The site on this DUF1330 domain-containing protein from leotiomyceta poses a mixed chemical problem. A helical surface interleaves valines with acidic and basic residues, beside a hydrophobic patch on neighbouring strands. A binder, here a 118-residue nanobody, must cover nonpolar surface while accommodating the charges around it. All structures and binding outcomes described here are computed predictions, not measurements.

Target sequence: MAKWKHLLDNIPSDFPEDKPVFMLNLLQFYDQAQYPTGSKHSPCSGKEAWVVRYVTEFRRLATEAGGFELAYLGLPASKIVGEDGEKWDAVVLVKYTNIETFRKTLGSDDYAVTAAEHRDAALKDWKLIASTQVIIPE

Starting nanobody: QWQLVESGGGLVQAGGSLRLSCTASGFTVSKNTMGWYRQTAGNEREWVAFINDFGMIIYADSVKGRFTISRDNAKNTVYLQMNSLKPEDTAVYYCAAYKPREADKGHWGQGTPVTVSS

Computed backbone of the complex, before any changes:
Amino acid sequence: MAKWKHLLDNIPSDFPEDKPVFMLNLLQFYDQAQYPTGSKHSPCSGKEAWVVRYVTEFRRLATEAGGFELAYLGLPASKIVGEDGEKWDAVVLVKYTNIETFRKTLGSDDYAVTAAEHRDAALKDWKLIASTQVIIPE
Amino acid sequence: QWQLVESGGGLVQAGGSLRLSCTASGFTVSKNTMGWYRQTAGNEREWVAFINDFGMIIYADSVKGRFTISRDNAKNTVYLQMNSLKPEDTAVYYCAAYKPREADKGHWGQGTPVTVSS
Repeated sequence: MAKWKHLLDNIPSDFPEDKPVFMLNLLQFYDQAQYPTGSKHSPCSGKEAWVVRYVTEFRRLATEAGGFELAYLGLPASKIVGEDGEKWDAVVLVKYTNIETFRKTLGSDDYAVTAAEHRDAALKDWKLIASTQVIIPE
Repeated sequence: QWQLVESGGGLVQAGGSLRLSCTASGFTVSKNTMGWYRQTAGNEREWVAFINDFGMIIYADSVKGRFTISRDNAKNTVYLQMNSLKPEDTAVYYCAAYKPREADKGHWGQGTPVTVSS
């Protein structure tokens, strides 16, 4: 079942369209990937499902859609302040060429068929926050 | 199409070191998820280490601190540096690459045997 199938609906209509967009990802992995019953995918850890299976498909799709780069990767990660029960295993900041590149990547039929199942199987929880960079004076 | 050739295996005494190499053709190692698996007789292949195109590296608990995965983009090659080898590291070591649209299925080399003697 697609856990986050409506995520694109949450992009504000006035979000900047002509700037690079930074997608902050907070990831919590399942210990064992949670594929639907009857899945043809072999068992693996949630971390393997994300690092190997999801990223392999994501990289192809994001490159085809207009490009991306990894701006930051933090693993392991730990909650210092947050809600009780909240746990984050990794912090990933992905820079897309613009918000349309993000839409094309995650909104494509190809993503839904090849990548989304691995993401949903890998992640127990996920936060995704879009921003654009502000230049900070020295 | 995609080809992987492992080398560098052999016989080594416990406590010794080996460096395994995996040279790829038909694709670029730095743009794909690469990994090492090993297999002992009568058992399924077990993963050892992965490196993905984000630069994430993960290791199996049994090899953390002793093995290091790396890549040389100019040579289109992935390495597994194995230090402080133990008899239980004896196995056939396989390089794996993960093809888009089939990312849950590894593409494998033929393997390179490693024997660690007491």

Numbering is sequential along each chain, not by an antibody scheme. At the start, the binder's CDR2 sets Phe54 and Met56 against the hydrophobic patch, while CDR1 meets target Val52, Thr56 and Arg59. CDR3 covers a more polar region around target Arg53, Glu57 and Arg60.

## Candidate 1: N52L/F54W

With N52L/F54W in CDR2, the binder likely ranks alongside the starting design, which is retained. Binder Asn52 hydrogen-bonds to the backbone of target Val51; leucine keeps the contact but cannot make that bond. At binder position 54, tryptophan stays on target Leu70 but exchanges Phe58 and Phe68 for Val55 and Arg59. The gains and losses may cancel.

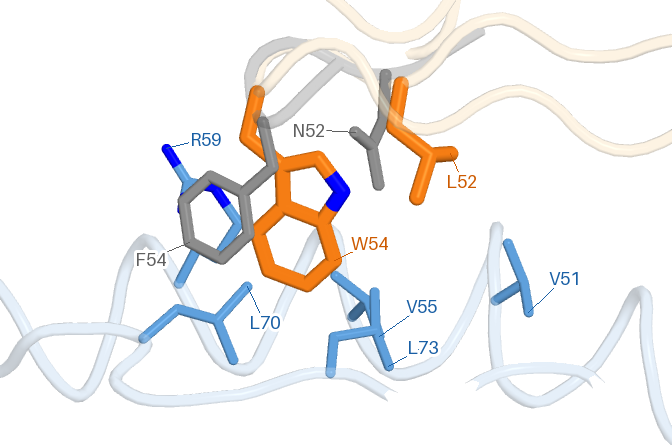
N52L/F54W near target Val51, Val55, Arg59 and Leu70, with the old binder overlaid on the new pose, old side chains gray, new ones orange and target residues blue. Dashes in these pictures mark polar contacts in a single prediction; the text follows the consensus of the predictions, so the two can differ.

## Candidate 2: D53S

Consider D53S in CDR2. It greatly helps predicted binding and is carried forward. Binder Asp53 forms a salt bridge with target Arg59, whereas serine merely rests against it. The hydrogen bond from binder Tyr37 to target Glu48 also disappears. These losses do not explain the gain, though stripping water from the carboxylate may cost more than the salt bridge repays.

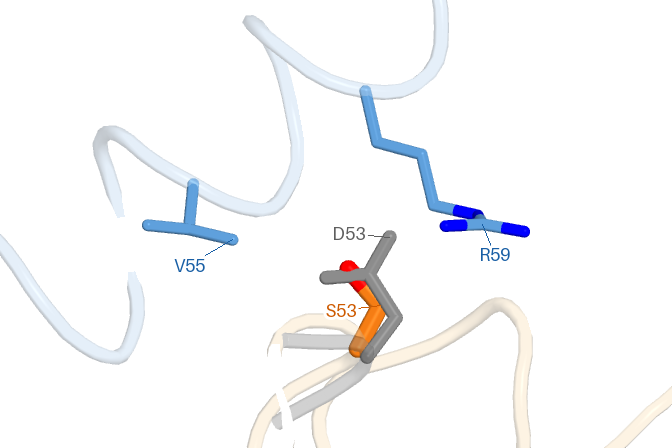
D53S beside target Val55 and Arg59.

## Candidate 3: S53W

Here S53W lowers predicted binding, so serine stays. Tryptophan reaches beyond target Arg59 to Val55 and Phe68, and binder Tyr37 regains its hydrogen bond. However, binder Thr33 and Asn52 lose theirs to target Thr56 and Val51, suggesting that the large ring unseats its neighbours.

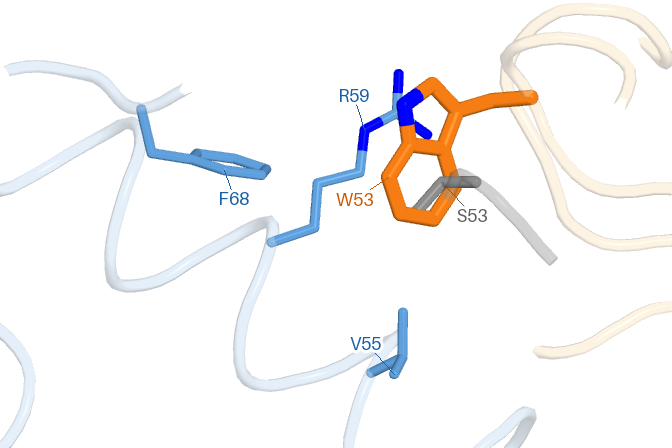
S53W among target Val55, Arg59 and Phe68.

## Candidate 4: Y98G/R101K

In this candidate, Y98G/R101K is predicted to render the binder far less sticky, and both mutations are dropped. In CDR3, Tyr98 lies against target Val52, while binder Arg101 forms a salt bridge with target Asp110 and a backbone hydrogen bond to Glu57. Neither replacement holds a lasting contact. The pose shifts and binder Pro100 leaves target Thr56 and Arg60, so keeping the positive charge is not enough to preserve this arrangement.

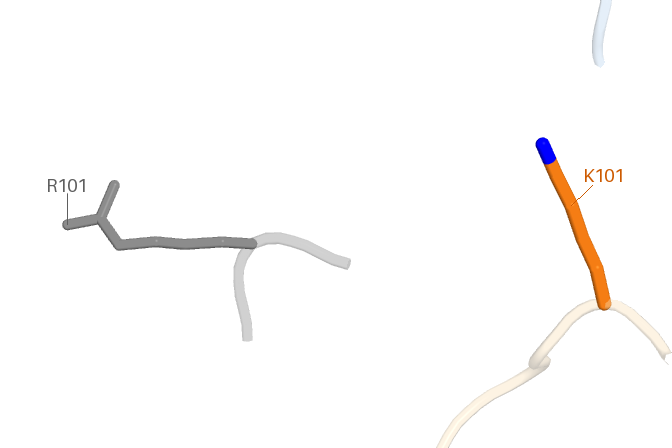
R101K with the old binder overlaid on the new pose and no target residue near enough to draw.

## Candidate 5: M56L/D104W

With M56L/D104W, the binder likely ranks below the best design so far, which stands. Binder Leu56 trades target Trp50 for Leu75. In CDR3, Trp104 adds contact with target Lys40 but lacks the aspartate's hydrogen bond to His41. An acid may better suit this corner beside target Arg53, though either mutation could be responsible.

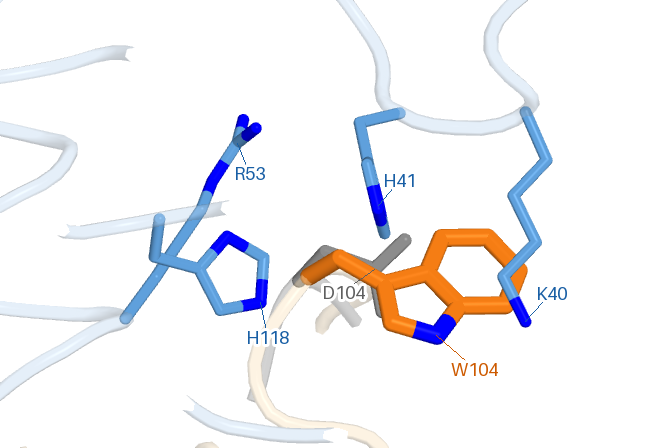
D104W near target Lys40, His41, Arg53 and His118.

## Candidate 6: K31Q/A103W

Take K31Q/A103W. It hardly changes predicted binding and is not adopted. Binder Gln31 preserves the backbone hydrogen bond and packing with target Arg59. In CDR3, Trp103 leaves target Thr56 and Glu57, reaches His41 and hydrogen-bonds to His118. Binder Asp104 meanwhile loses its hold on target His41 and Arg53, so the ring seems to replace contacts more than add them.

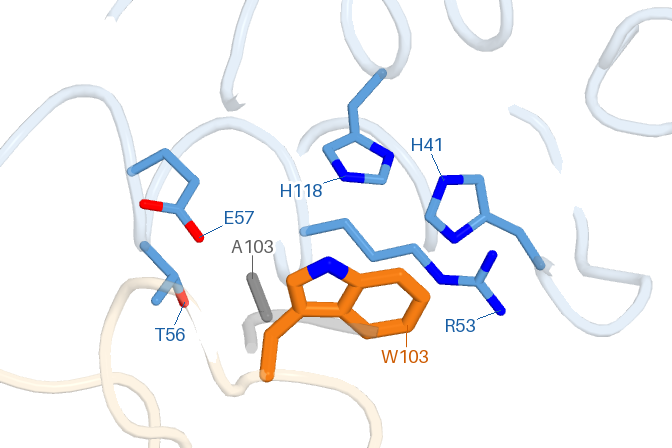
A103W among target His41, Arg53, Thr56, Glu57 and His118.

## Candidate 7: R101D

Here R101D lowers computed binding, and arginine is kept. Binder Arg101 pairs with target Asp110 at the price of lying near Arg60. Aspartate retains the backbone hydrogen bond and pairs with target Arg60 instead, but faces the like charges of Glu57 and Asp110. On balance, this spot appears to disfavor an acid.

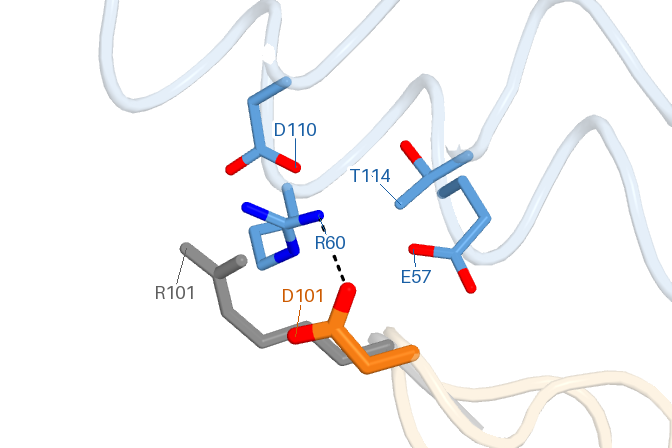
R101D near target Glu57, Arg60 and Asp110.

## Candidate 8: T33V/A103S

In the model, T33V/A103S makes the binder less sticky, and the pair is set aside. Binder Val33 still touches target Val52 but lacks the hydroxyl that bonds to Thr56. Binder Ser103 gains hydrogen bonds to target Glu57 and the Arg53 backbone. Such bonds may only replace those made with water, although the effects of the two mutations cannot be separated.

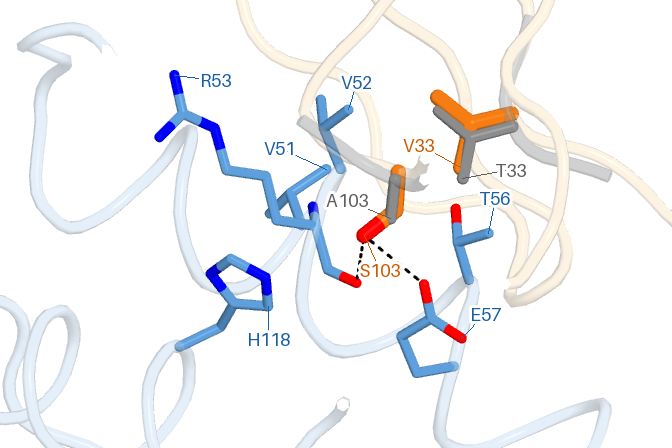
T33V/A103S with target Val52, Arg53, Thr56 and Glu57.

## Candidate 9: S30D/F50N

With S30D/F50N, the binder likely ranks level with the best design so far, and neither mutation is kept. Position 30 in CDR1 makes no persistent target contact with either side chain. In CDR2, Asn50 keeps target Val52 but gives up Glu48, suggesting that the phenyl ring contributes little here.

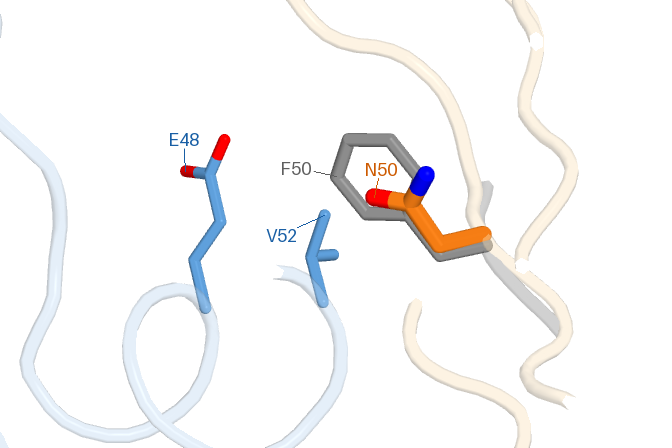
F50N beside target Glu48 and Val52.

## Candidate 10: K31T/T33A

Now consider K31T/T33A in CDR1. It helps predicted binding, and both mutations join D53S. Binder Thr31 only grazes target Arg59, without the earlier backbone hydrogen bond. Binder Ala33 keeps target Val52 but loses the bond to Thr56, while binder Met56 gains target Leu75. Removing a positive charge near the arginine, or trimming bulk, may let the loop settle better, but neither mutation is tested alone.

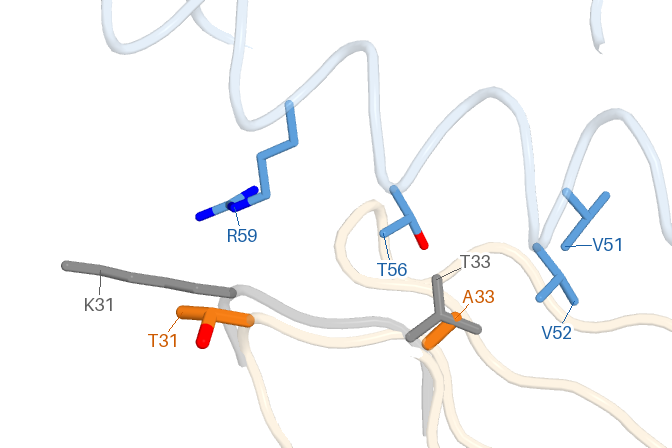
K31T/T33A near target Val51, Val52, Thr56 and Arg59.

## Candidate 11: A33V/I58L

Here A33V/I58L lowers expected binding, and the pair is discarded. Binder position 33 still meets target Val52, and position 58 in CDR2 still meets target Lys47 and Val51. Binder Met56 loses target Leu75, but the contacts offer little explanation. Both candidates carrying binder Val33 fall behind, hinting that valine fits poorly there.

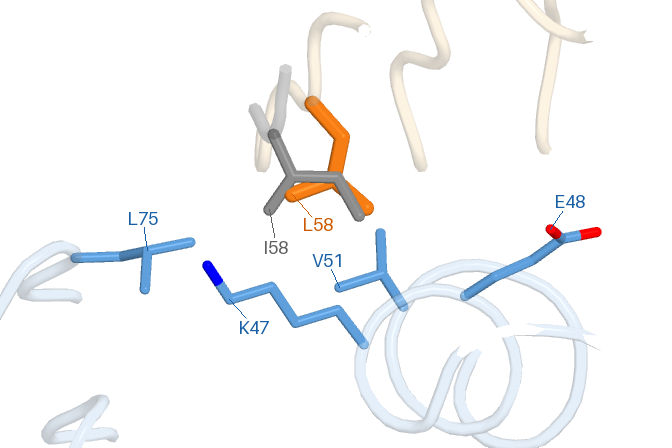
I58L with target Lys47, Glu48, Val51 and Leu75.

## Candidate 12: I58L/K99F

In this candidate, I58L/K99F is predicted to make the binder stickier, and both mutations are carried forward. Binder Leu58 keeps the same partners, and Phe99 in CDR3, like the lysine before it, only brushes target Thr56 and Glu57. The contacts do not account for the gain; an effect on loop shape is possible. Binder Met56 again loses target Leu75, so that loss alone is unlikely to explain the previous result.

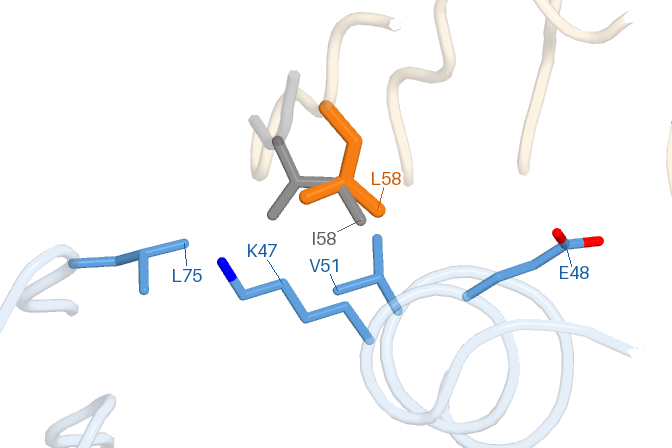
I58L beside target Lys47, Glu48, Val51 and Leu75.

## Candidate 13: S53A

With S53A, the binder likely ranks alongside the best design so far, and serine remains. Alanine has no hydroxyl and makes only faint contact with target Arg59. Taken with the aspartate and tryptophan results, this suggests that binder position 53 mainly needs to be small and uncharged.

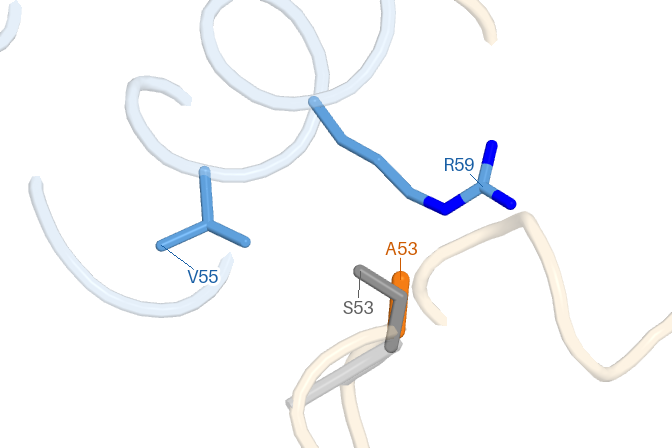
S53A beside target Val55 and Arg59.

## Candidate 14: F54I/P100D

Turn to F54I/P100D. It badly hurts predicted binding and is rejected. Binder Ile54 keeps target Val55 and Phe68 and adds Arg59, but misses Phe58 and Leu70, which the phenyl ring reaches. Binder Asp100 loses proline's packing against target Thr56 and Arg60. Poorer coverage of the hydrophobic patch and a more flexible CDR3 could each contribute.

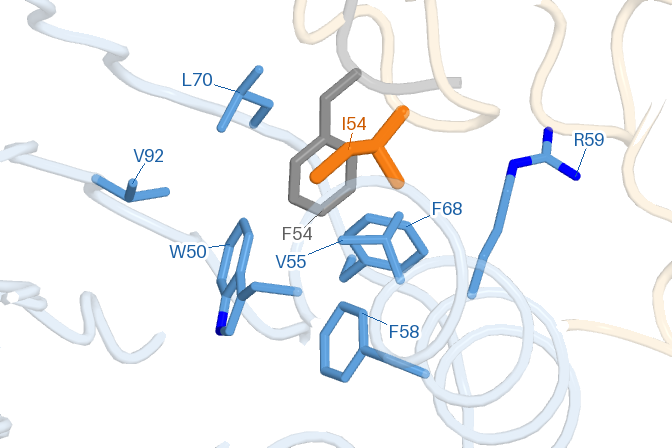
F54I among target Val55, Phe58, Arg59, Phe68 and Leu70.

## Candidate 15: F50N/A103K

Here F50N/A103K sharply lowers predicted binding and is not kept. Binder Asn50 again loses target Glu48. Binder Lys103 has no stable contact, whereas alanine nestles against target Arg53, Thr56 and Glu57. New bonds from binder Asp104 to target Ser42 and Arg53 do not appear to compensate. Since F50N is tolerated in candidate 9, lysine is the likelier cause, perhaps through repulsion by target Arg53, though the backgrounds differ.

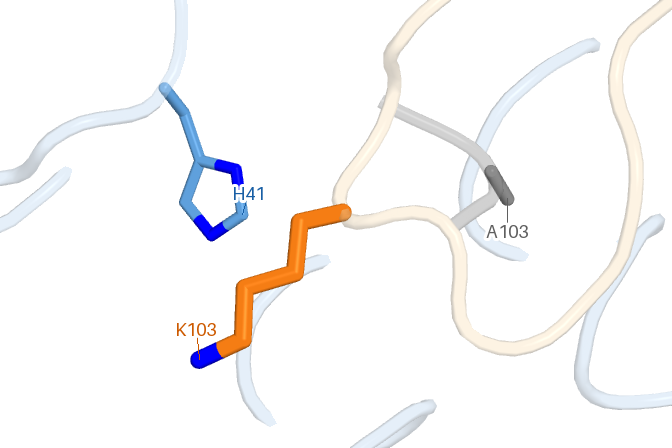
A103K near target His41, with the old binder overlaid on the new pose.

## What the site favors

The best design overall is candidate 12, which carries K31T/T33A/D53S/I58L/K99F. It is predicted to bind far better than the start, and its interface is modelled with confidence.

Final nanobody: QWQLVESGGGLVQAGGSLRLSCTASGFTVSTNAMGWYRQTAGNEREWVAFINSFGMILYADSVKGRFTISRDNAKNTVYLQMNSLKPEDTAVYYCAAYFPREADKGHWGQGTPVTVSS

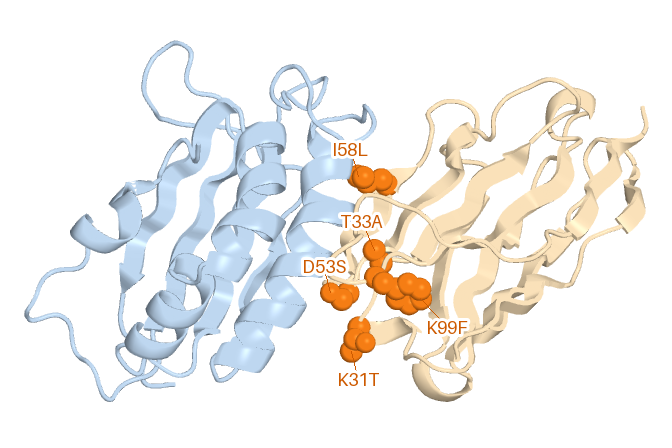
The final complex, with the target pale blue, the binder pale orange and side chains that differ from the start as orange spheres.

In CDR2, the predictions favor an aromatic residue at position 54 against the target's hydrophobic patch, with nonpolar Met56 and Leu58 alongside. The clearest lesson, drawn from single mutations, is to keep binder position 53 small and neutral. Serine or alanine serves, while aspartate and tryptophan fare worse despite their added interactions.

In CDR3, the predictions favor Arg101, paired with target Asp110, over an acid. Evidence from paired mutations is less certain, but supports keeping binder Tyr98 and Pro100 for packing and Asp104 for its hydrogen bond. Binder position 103 accepts alanine and apparently tryptophan, while lysine is best avoided and serine is doubtful. Binder Phe99 is favored together with Leu58, for reasons that remain unclear.

In CDR1, the predictions favor the compact, neutral pair Thr31 and Ala33, and argue tentatively against Val33. Across this site, an extra hydrogen bond or salt bridge is not by itself a reason to expect tighter binding.